# A nanobody against holo-[acyl-carrier-protein] synthase

We start with a 125-residue nanobody, posed with all three of its CDR loops against bacterial holo-[acyl-carrier-protein] synthase. Every structure and binding effect here is a model prediction, not an experimental measurement.

Target sequence: MIVGMGIDIVEVARVEALWRENPEAFTRRAFTDIEITYCTGRERPAQHLAARFAVKEAALKALGTGWAQGLGLRDVEVLRDEAGKPSLRLLGAAKTRADALGVTATHVSLSHTEHYACATVILEVR

Starting nanobody: EVQLLESGGGLVQPGGSLRLSCAASGRTFSLYTTGWFRQAPGKGREFVATIGFLGSNTYYGDSVKGRFTISRDNSKNTAYLQMNSLRAEDTAVYYCAAKDGFRPIGVSAEFYEYWGQGTQVTVSS

Computed backbone of the complex, before any changes:
């Protein structure tokens, strides 16, 4: 049973501008060390950062926390499985919310062009 | 720390338009969520609109949806509220507010840390 669904679209140029302006503050406030290491090791880091930002926003929307739950972007961590497919790990308040919803499975898909990144997240009770 | 200064308020006829500006001073405006709230005499502050620091995540109160547009220009440290199809019910003091952009976008005034002094908007024939 699907208990949550979210989508988000992010402009790569806006992420790149924020990163360029505040490289350490932006990345440390929005991303985990695992995510930073992966994204900054790619040829086009801004695209990968934007894609993960979109995943985080989509996940927060899927949790239905709305406007007032005090979640942070670092509470959603984007990982890769052995095949290189994106997956999610929920931490802190995001995990607490997901547990309250009975979530037992998460699904994520992301894509990007030179200019945009988008992501969808589905939360499931099995 | 962020200091916020609203401008663009004034008197307008019903059906008219106004554009409010919120100029931010201090560094790192680009890392804050910015919102607009309004307060009519004898009422509490009402959520009007909010925009995340990347500029793509926007939310509007039900009473202004479709008529008002929030936007931001981080290169100018400024947020804007374009108000179209104004009604008498839109008469209020409009406040710009800001909060940590790395927390989820909130519509409750209690989540906003920084506030401007307000600008008066009066819609009257």

Numbering runs sequentially along each chain, without an antibody scheme.

In CDR1, S30 hydrogen-bonds to target E21 and L31 rests on target L18. In CDR2, the nanobody's F53 meets target L18 and the target's own F53. L54 lies against target R14 and F53, and N57 bonds to target E57.

In CDR3, D100 forms a salt bridge with target R29, and F102 covers target F26, R29 and A30. R103, P104 and F111 reach target G70, L71 and A68, respectively. Each step changes the best nanobody so far, which we call the current lead.

## The middle of CDR3

Our first step pairs P104Q with I105Y, and predicted affinity shows no real departure from the start. Both new residues hydrogen-bond to target E57, and the tyrosine also leans on target L60. But position 104 gives up target L71 and R103 loses its bond to target G70, so gains and losses may cancel. We keep the starting design.

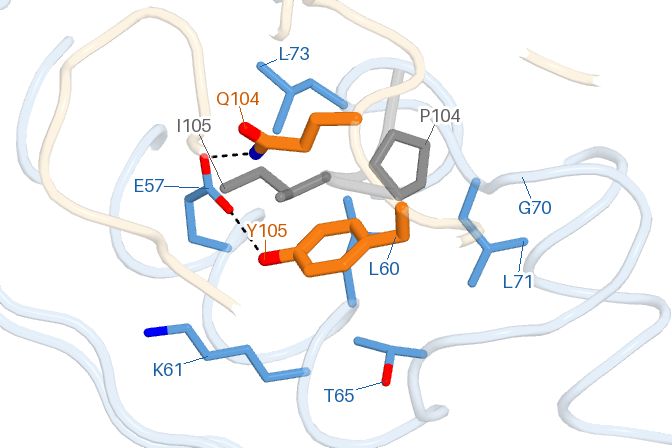
P104Q and I105Y near target E57, L60 and L71, with old side chains gray, new ones orange and target residues blue. In every panel, a dashed line is a polar contact in that particular model; the text counts only contacts that most of the models share.

Next comes P104A, and the model says it greatly strengthens the interface. Alanine still rests on target L71 and adds a backbone-to-backbone hydrogen bond with it. Proline has no amide hydrogen to donate, so freeing that group while staying small probably helps. Meanwhile, N57 switches from target E57 to D8. This becomes the current lead.

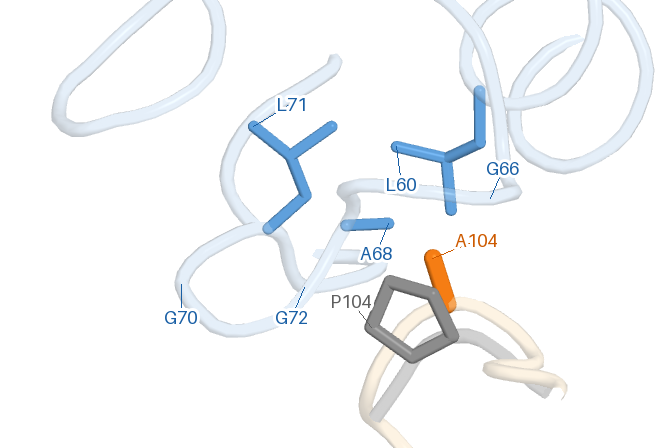
P104A with target L60, G70 and L71.

Versus that lead, a variant with G101H and F102L is probably a far weaker binder. G101 only grazed target L73, while F102 covered target F26, R29 and A30 and bonded to the target L73 backbone. The variant has no reliable pose, so we cannot trace the damage to either change. We keep neither.

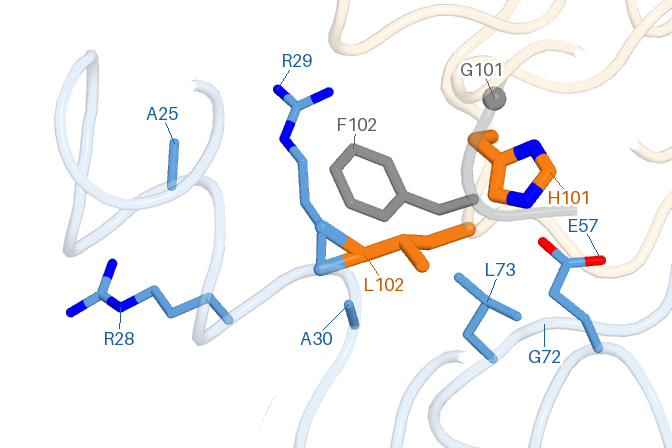
G101H and F102L beside target R29, A30 and L73.

## Across the three loops

Now we combine F53L in CDR2 with V107F in CDR3, which per the model probably boosts affinity. Leucine keeps target L18 but lets go of target F53. Position 107, previously without a steady partner, lays its ring on target G66, where the lack of a side chain exposes the backbone. Either change could be responsible, and both enter the lead.

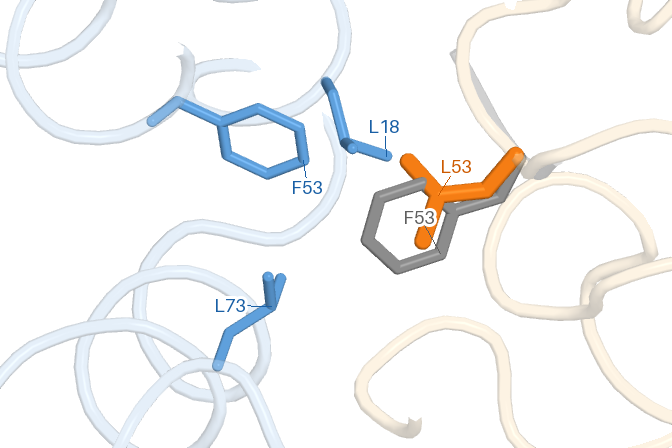
F53L with target L18, F53 and L73.

With L31M and F102I, predicted affinity declines. Methionine extends position 31 from target N22 to L18 and F26. Isoleucine keeps target R29 and the backbone bond to L73, but loses F26 and A30. The missing ring may cost more than methionine adds, and the lead stands.

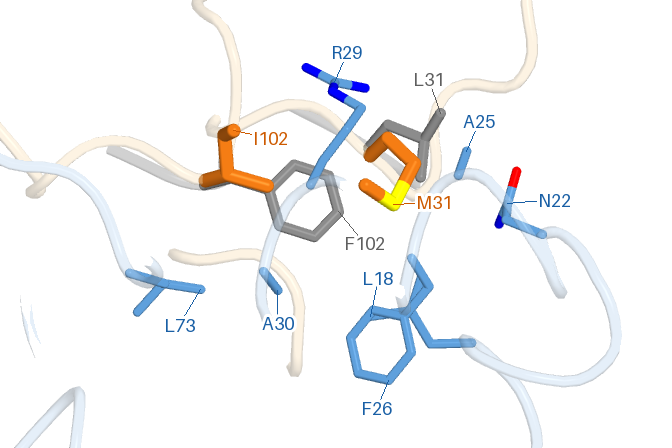
L31M and F102I among target L18, N22, F26, R29 and A30.

For T28Y in CDR1 with R103W in CDR3, the model says the interface weakens. Tyrosine settles on target N22, which threonine only brushed. Tryptophan spreads over target G70, L71 and G72, but gives up arginine's hydrogen bond to the G70 backbone. Added surface may not repay that polar contact, though the changes are not separated. Both are dropped.

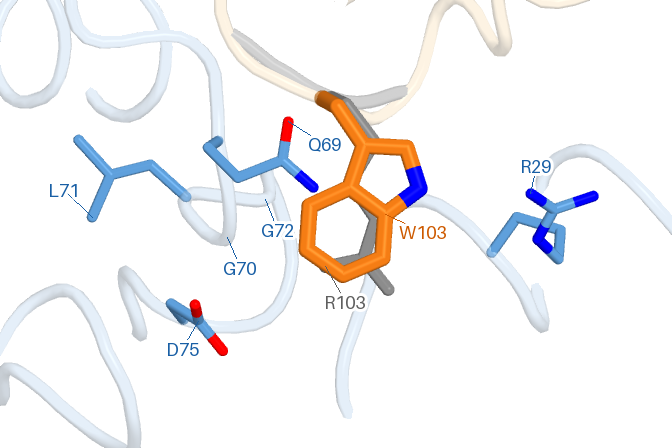
R103W beside target G70, L71 and G72.

The variant carrying F102K and A104M is probably much weaker than the current lead. Lysine retains only target R29, putting like charges together and losing the backbone bond to target L73. Methionine keeps its backbone bond to target L71 but shifts its packing to L73. I suspect the lost ring, although added bulk at 104 could also matter. We discard both.

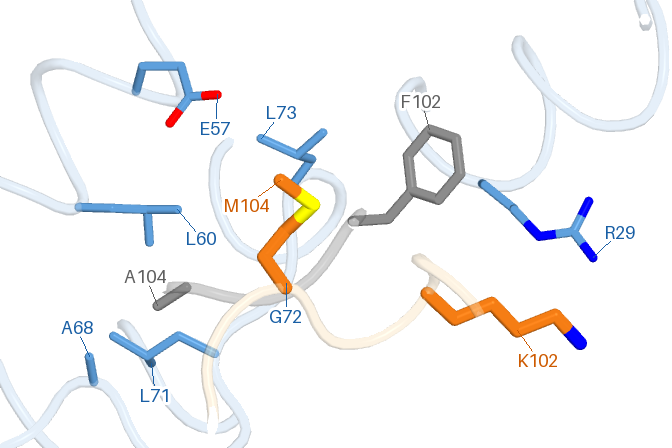
F102K and A104M near target R29, L71 and L73.

Per the model, T28G with I105V probably leaves affinity about where it is. Position 28 loses its faint touch on target N22, while 105, previously skimming target T65 and G66, gains a backbone bond with G66. Neither original side chain seems to carry much, and the lead is unchanged.

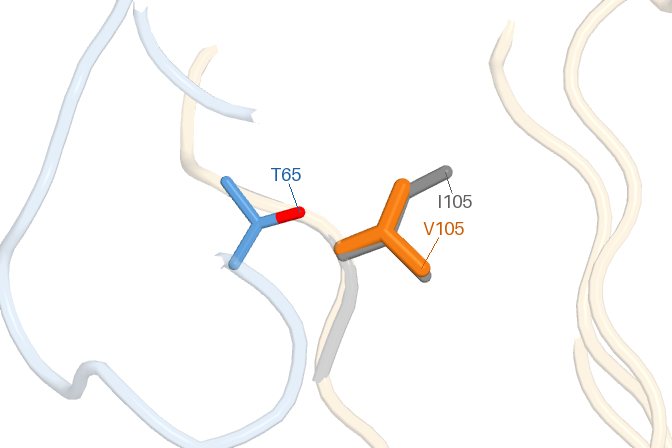
I105V near target T65.

## CDR2 and the flank of CDR3

We turn to L53M with S56N, and predicted affinity improves. Flexible methionine holds target L18 and reaches target F53 again. Serine barely met target I9 and R14, whereas the longer asparagine hydrogen-bonds to target D8 and the I9 backbone. Neighboring L54 also regains target L18. Both changes plausibly contribute, and the pair gives us a new lead.

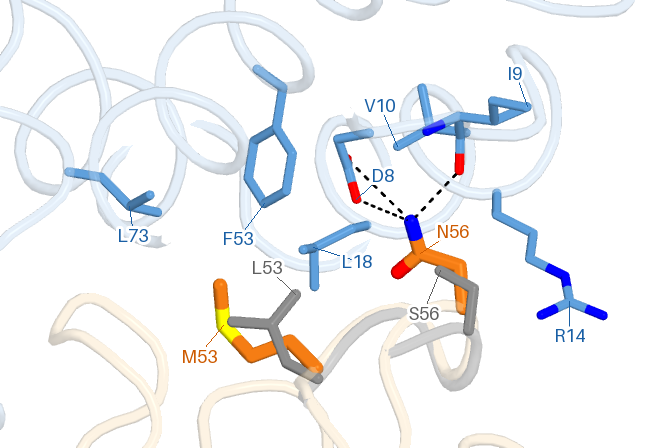
L53M and S56N with target D8, I9, L18 and F53.

Then comes I105V alone, and the model says the interface holds about level. Isoleucine grazed target T65, and valine grazes T65 and G66, this time without the backbone bond. There is little contact to win or lose, so isoleucine stays.

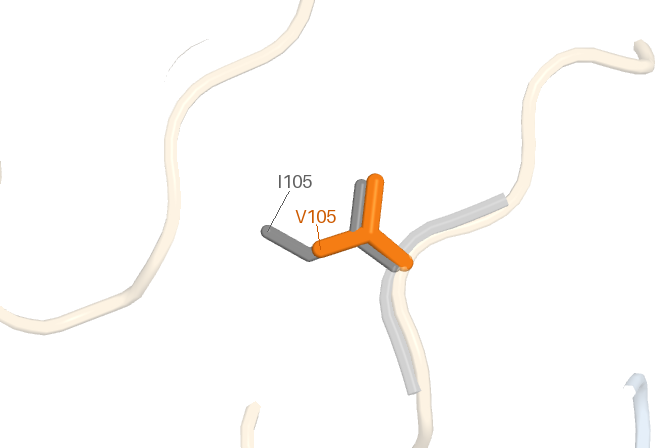
I105V, with no target residue close enough to be drawn.

Against the current lead, L54H with G106M probably makes a weaker binder. L54 nestled among target V10, R14, V15, L18 and F53. Histidine keeps the backbone bond to R14 but packs only against V10 and F53, and N56 loses target D8. Methionine at the previously idle 106 finds target G66, A68 and Q69, apparently too little to compensate. Neither is kept.

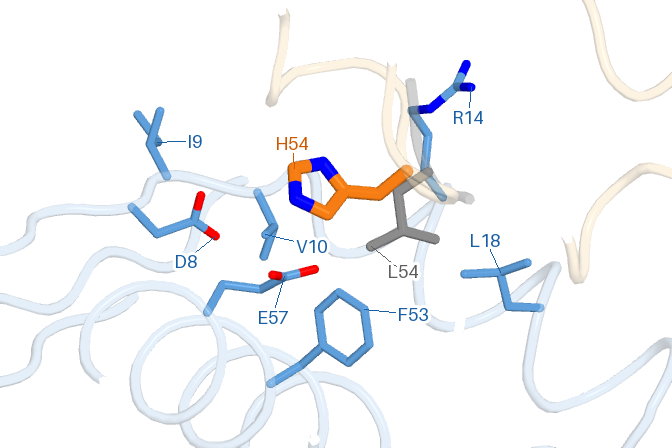
L54H among target V10, R14, L18 and F53.

Per the model, G106R alone probably makes little difference to affinity. Where glycine had no steady contact, arginine bonds to the backbone of target W67 and A68 and lies against A68. However, F111 loses target Q69, and ordering a long side chain may offset the gain. Glycine stays.

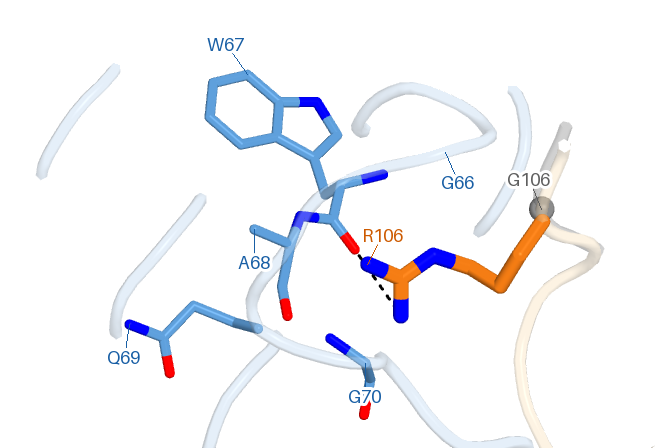
G106R beside target W67, A68 and Q69.

With L54D, predicted affinity falls. Of leucine's hydrophobic cluster, aspartate keeps only target F53, and it brings a negative charge close to target D8. N56 also loses its bonds to target D8 and I9. This single change, consistent with the histidine variant, suggests that the site prefers a nonpolar side chain. We retain leucine.

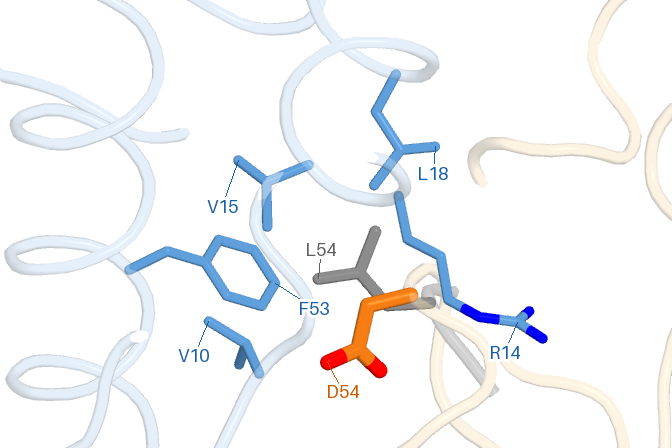
L54D among target V10, R14, V15, L18 and F53.

For G55W with G106V, the model says the interface weakens sharply. G55 just touched target R14, and G106 had no steady partner. No dependable pose emerges, so contacts cannot explain the result. Tryptophan might crowd CDR2, but that is conjecture. Both glycines remain.

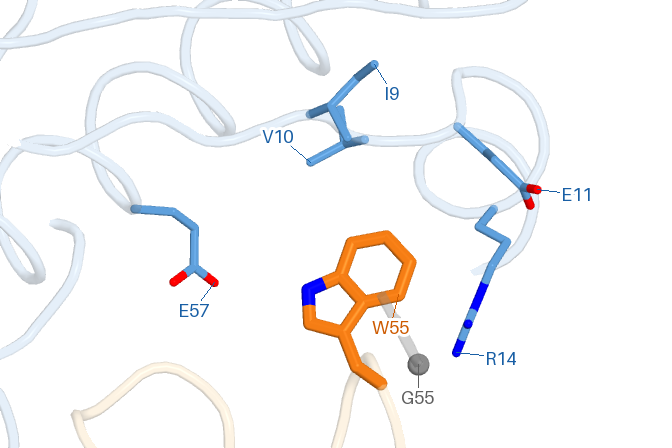
G55W near target I9, V10 and R14.

## CDR1 together with CDR3

Versus the current lead, L31D with F107I is probably the weaker binder. Leucine rested on target N22, while aspartate merely brushes target L18. At 107, phenylalanine lay on target T65, and isoleucine finds no lasting contact. Either loss of packing could matter, and we pass on both.

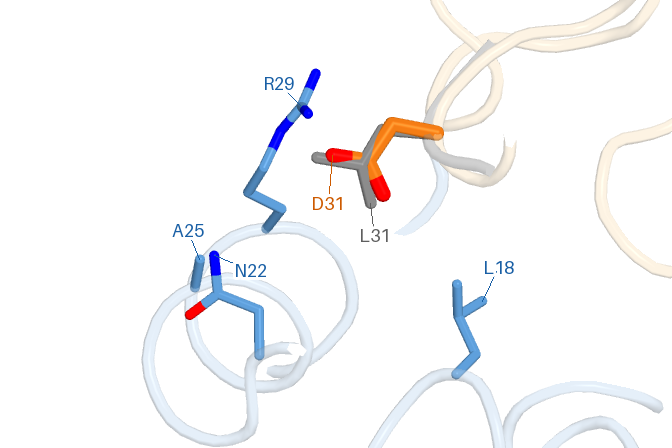
L31D near target L18 and N22.

Per the model, S30T with R103S probably lowers affinity a great deal. Threonine preserves the bond to target E21. Serine trades arginine's light touch on target G70, L71 and G72 for a bond to target E57. The pose shifts, and F102 comes off target F26, R29 and A30. That may explain the drop, though we cannot say which change moves the nanobody. The lead stands.

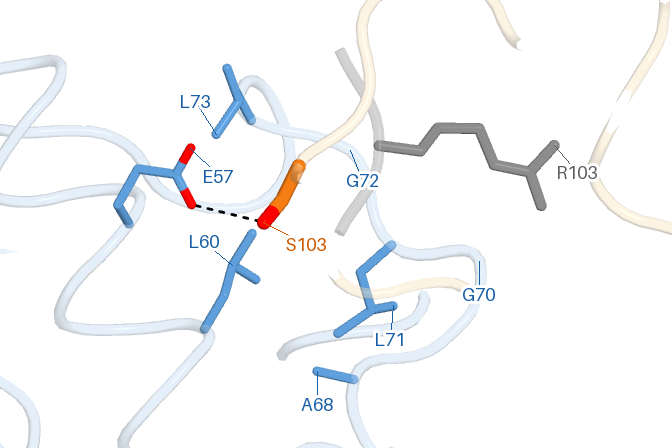
R103S with target E57, G70, L71 and G72.

## What this target wants

The best design carries F53M, S56N, P104A and V107F. It is predicted to bind far better than the start, with a confidently modelled interface.

Final nanobody: EVQLLESGGGLVQPGGSLRLSCAASGRTFSLYTTGWFRQAPGKGREFVATIGMLGNNTYYGDSVKGRFTISRDNSKNTAYLQMNSLRAEDTAVYYCAAKDGFRAIGFSAEFYEYWGQGTQVTVSS

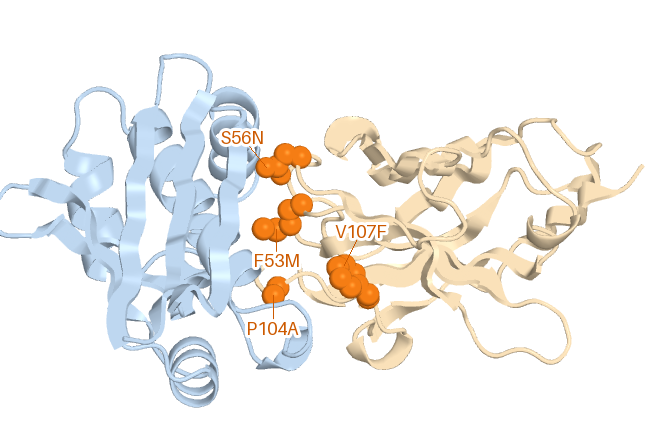
The final complex, with the target pale blue, the nanobody pale orange and side chains that differ from the start as orange spheres.

The predictions favor two hydrophobic anchors on the nanobody: leucine at 54, among target V10, R14, V15, L18 and F53, and phenylalanine at 102, across target F26, R29 and A30. They favor alanine at 104, small and free to bond with the target L71 backbone, which is the only gain traced to a single change.

Around these, the predictions support nonpolar packing from M53 and F107, and polar links from N56 and N57 to target D8, S30 to target E21, and D100 to target R29. Positions 105 and 106 tolerate some variation without a predicted benefit.

They argue against polar or charged residues at 54, especially an acid near target D8. Replacing F102, R103, L31, G55 or G101 also warrants caution, though that evidence comes from paired changes. Above all, they favor preserving the anchors over collecting extra contacts at the edges.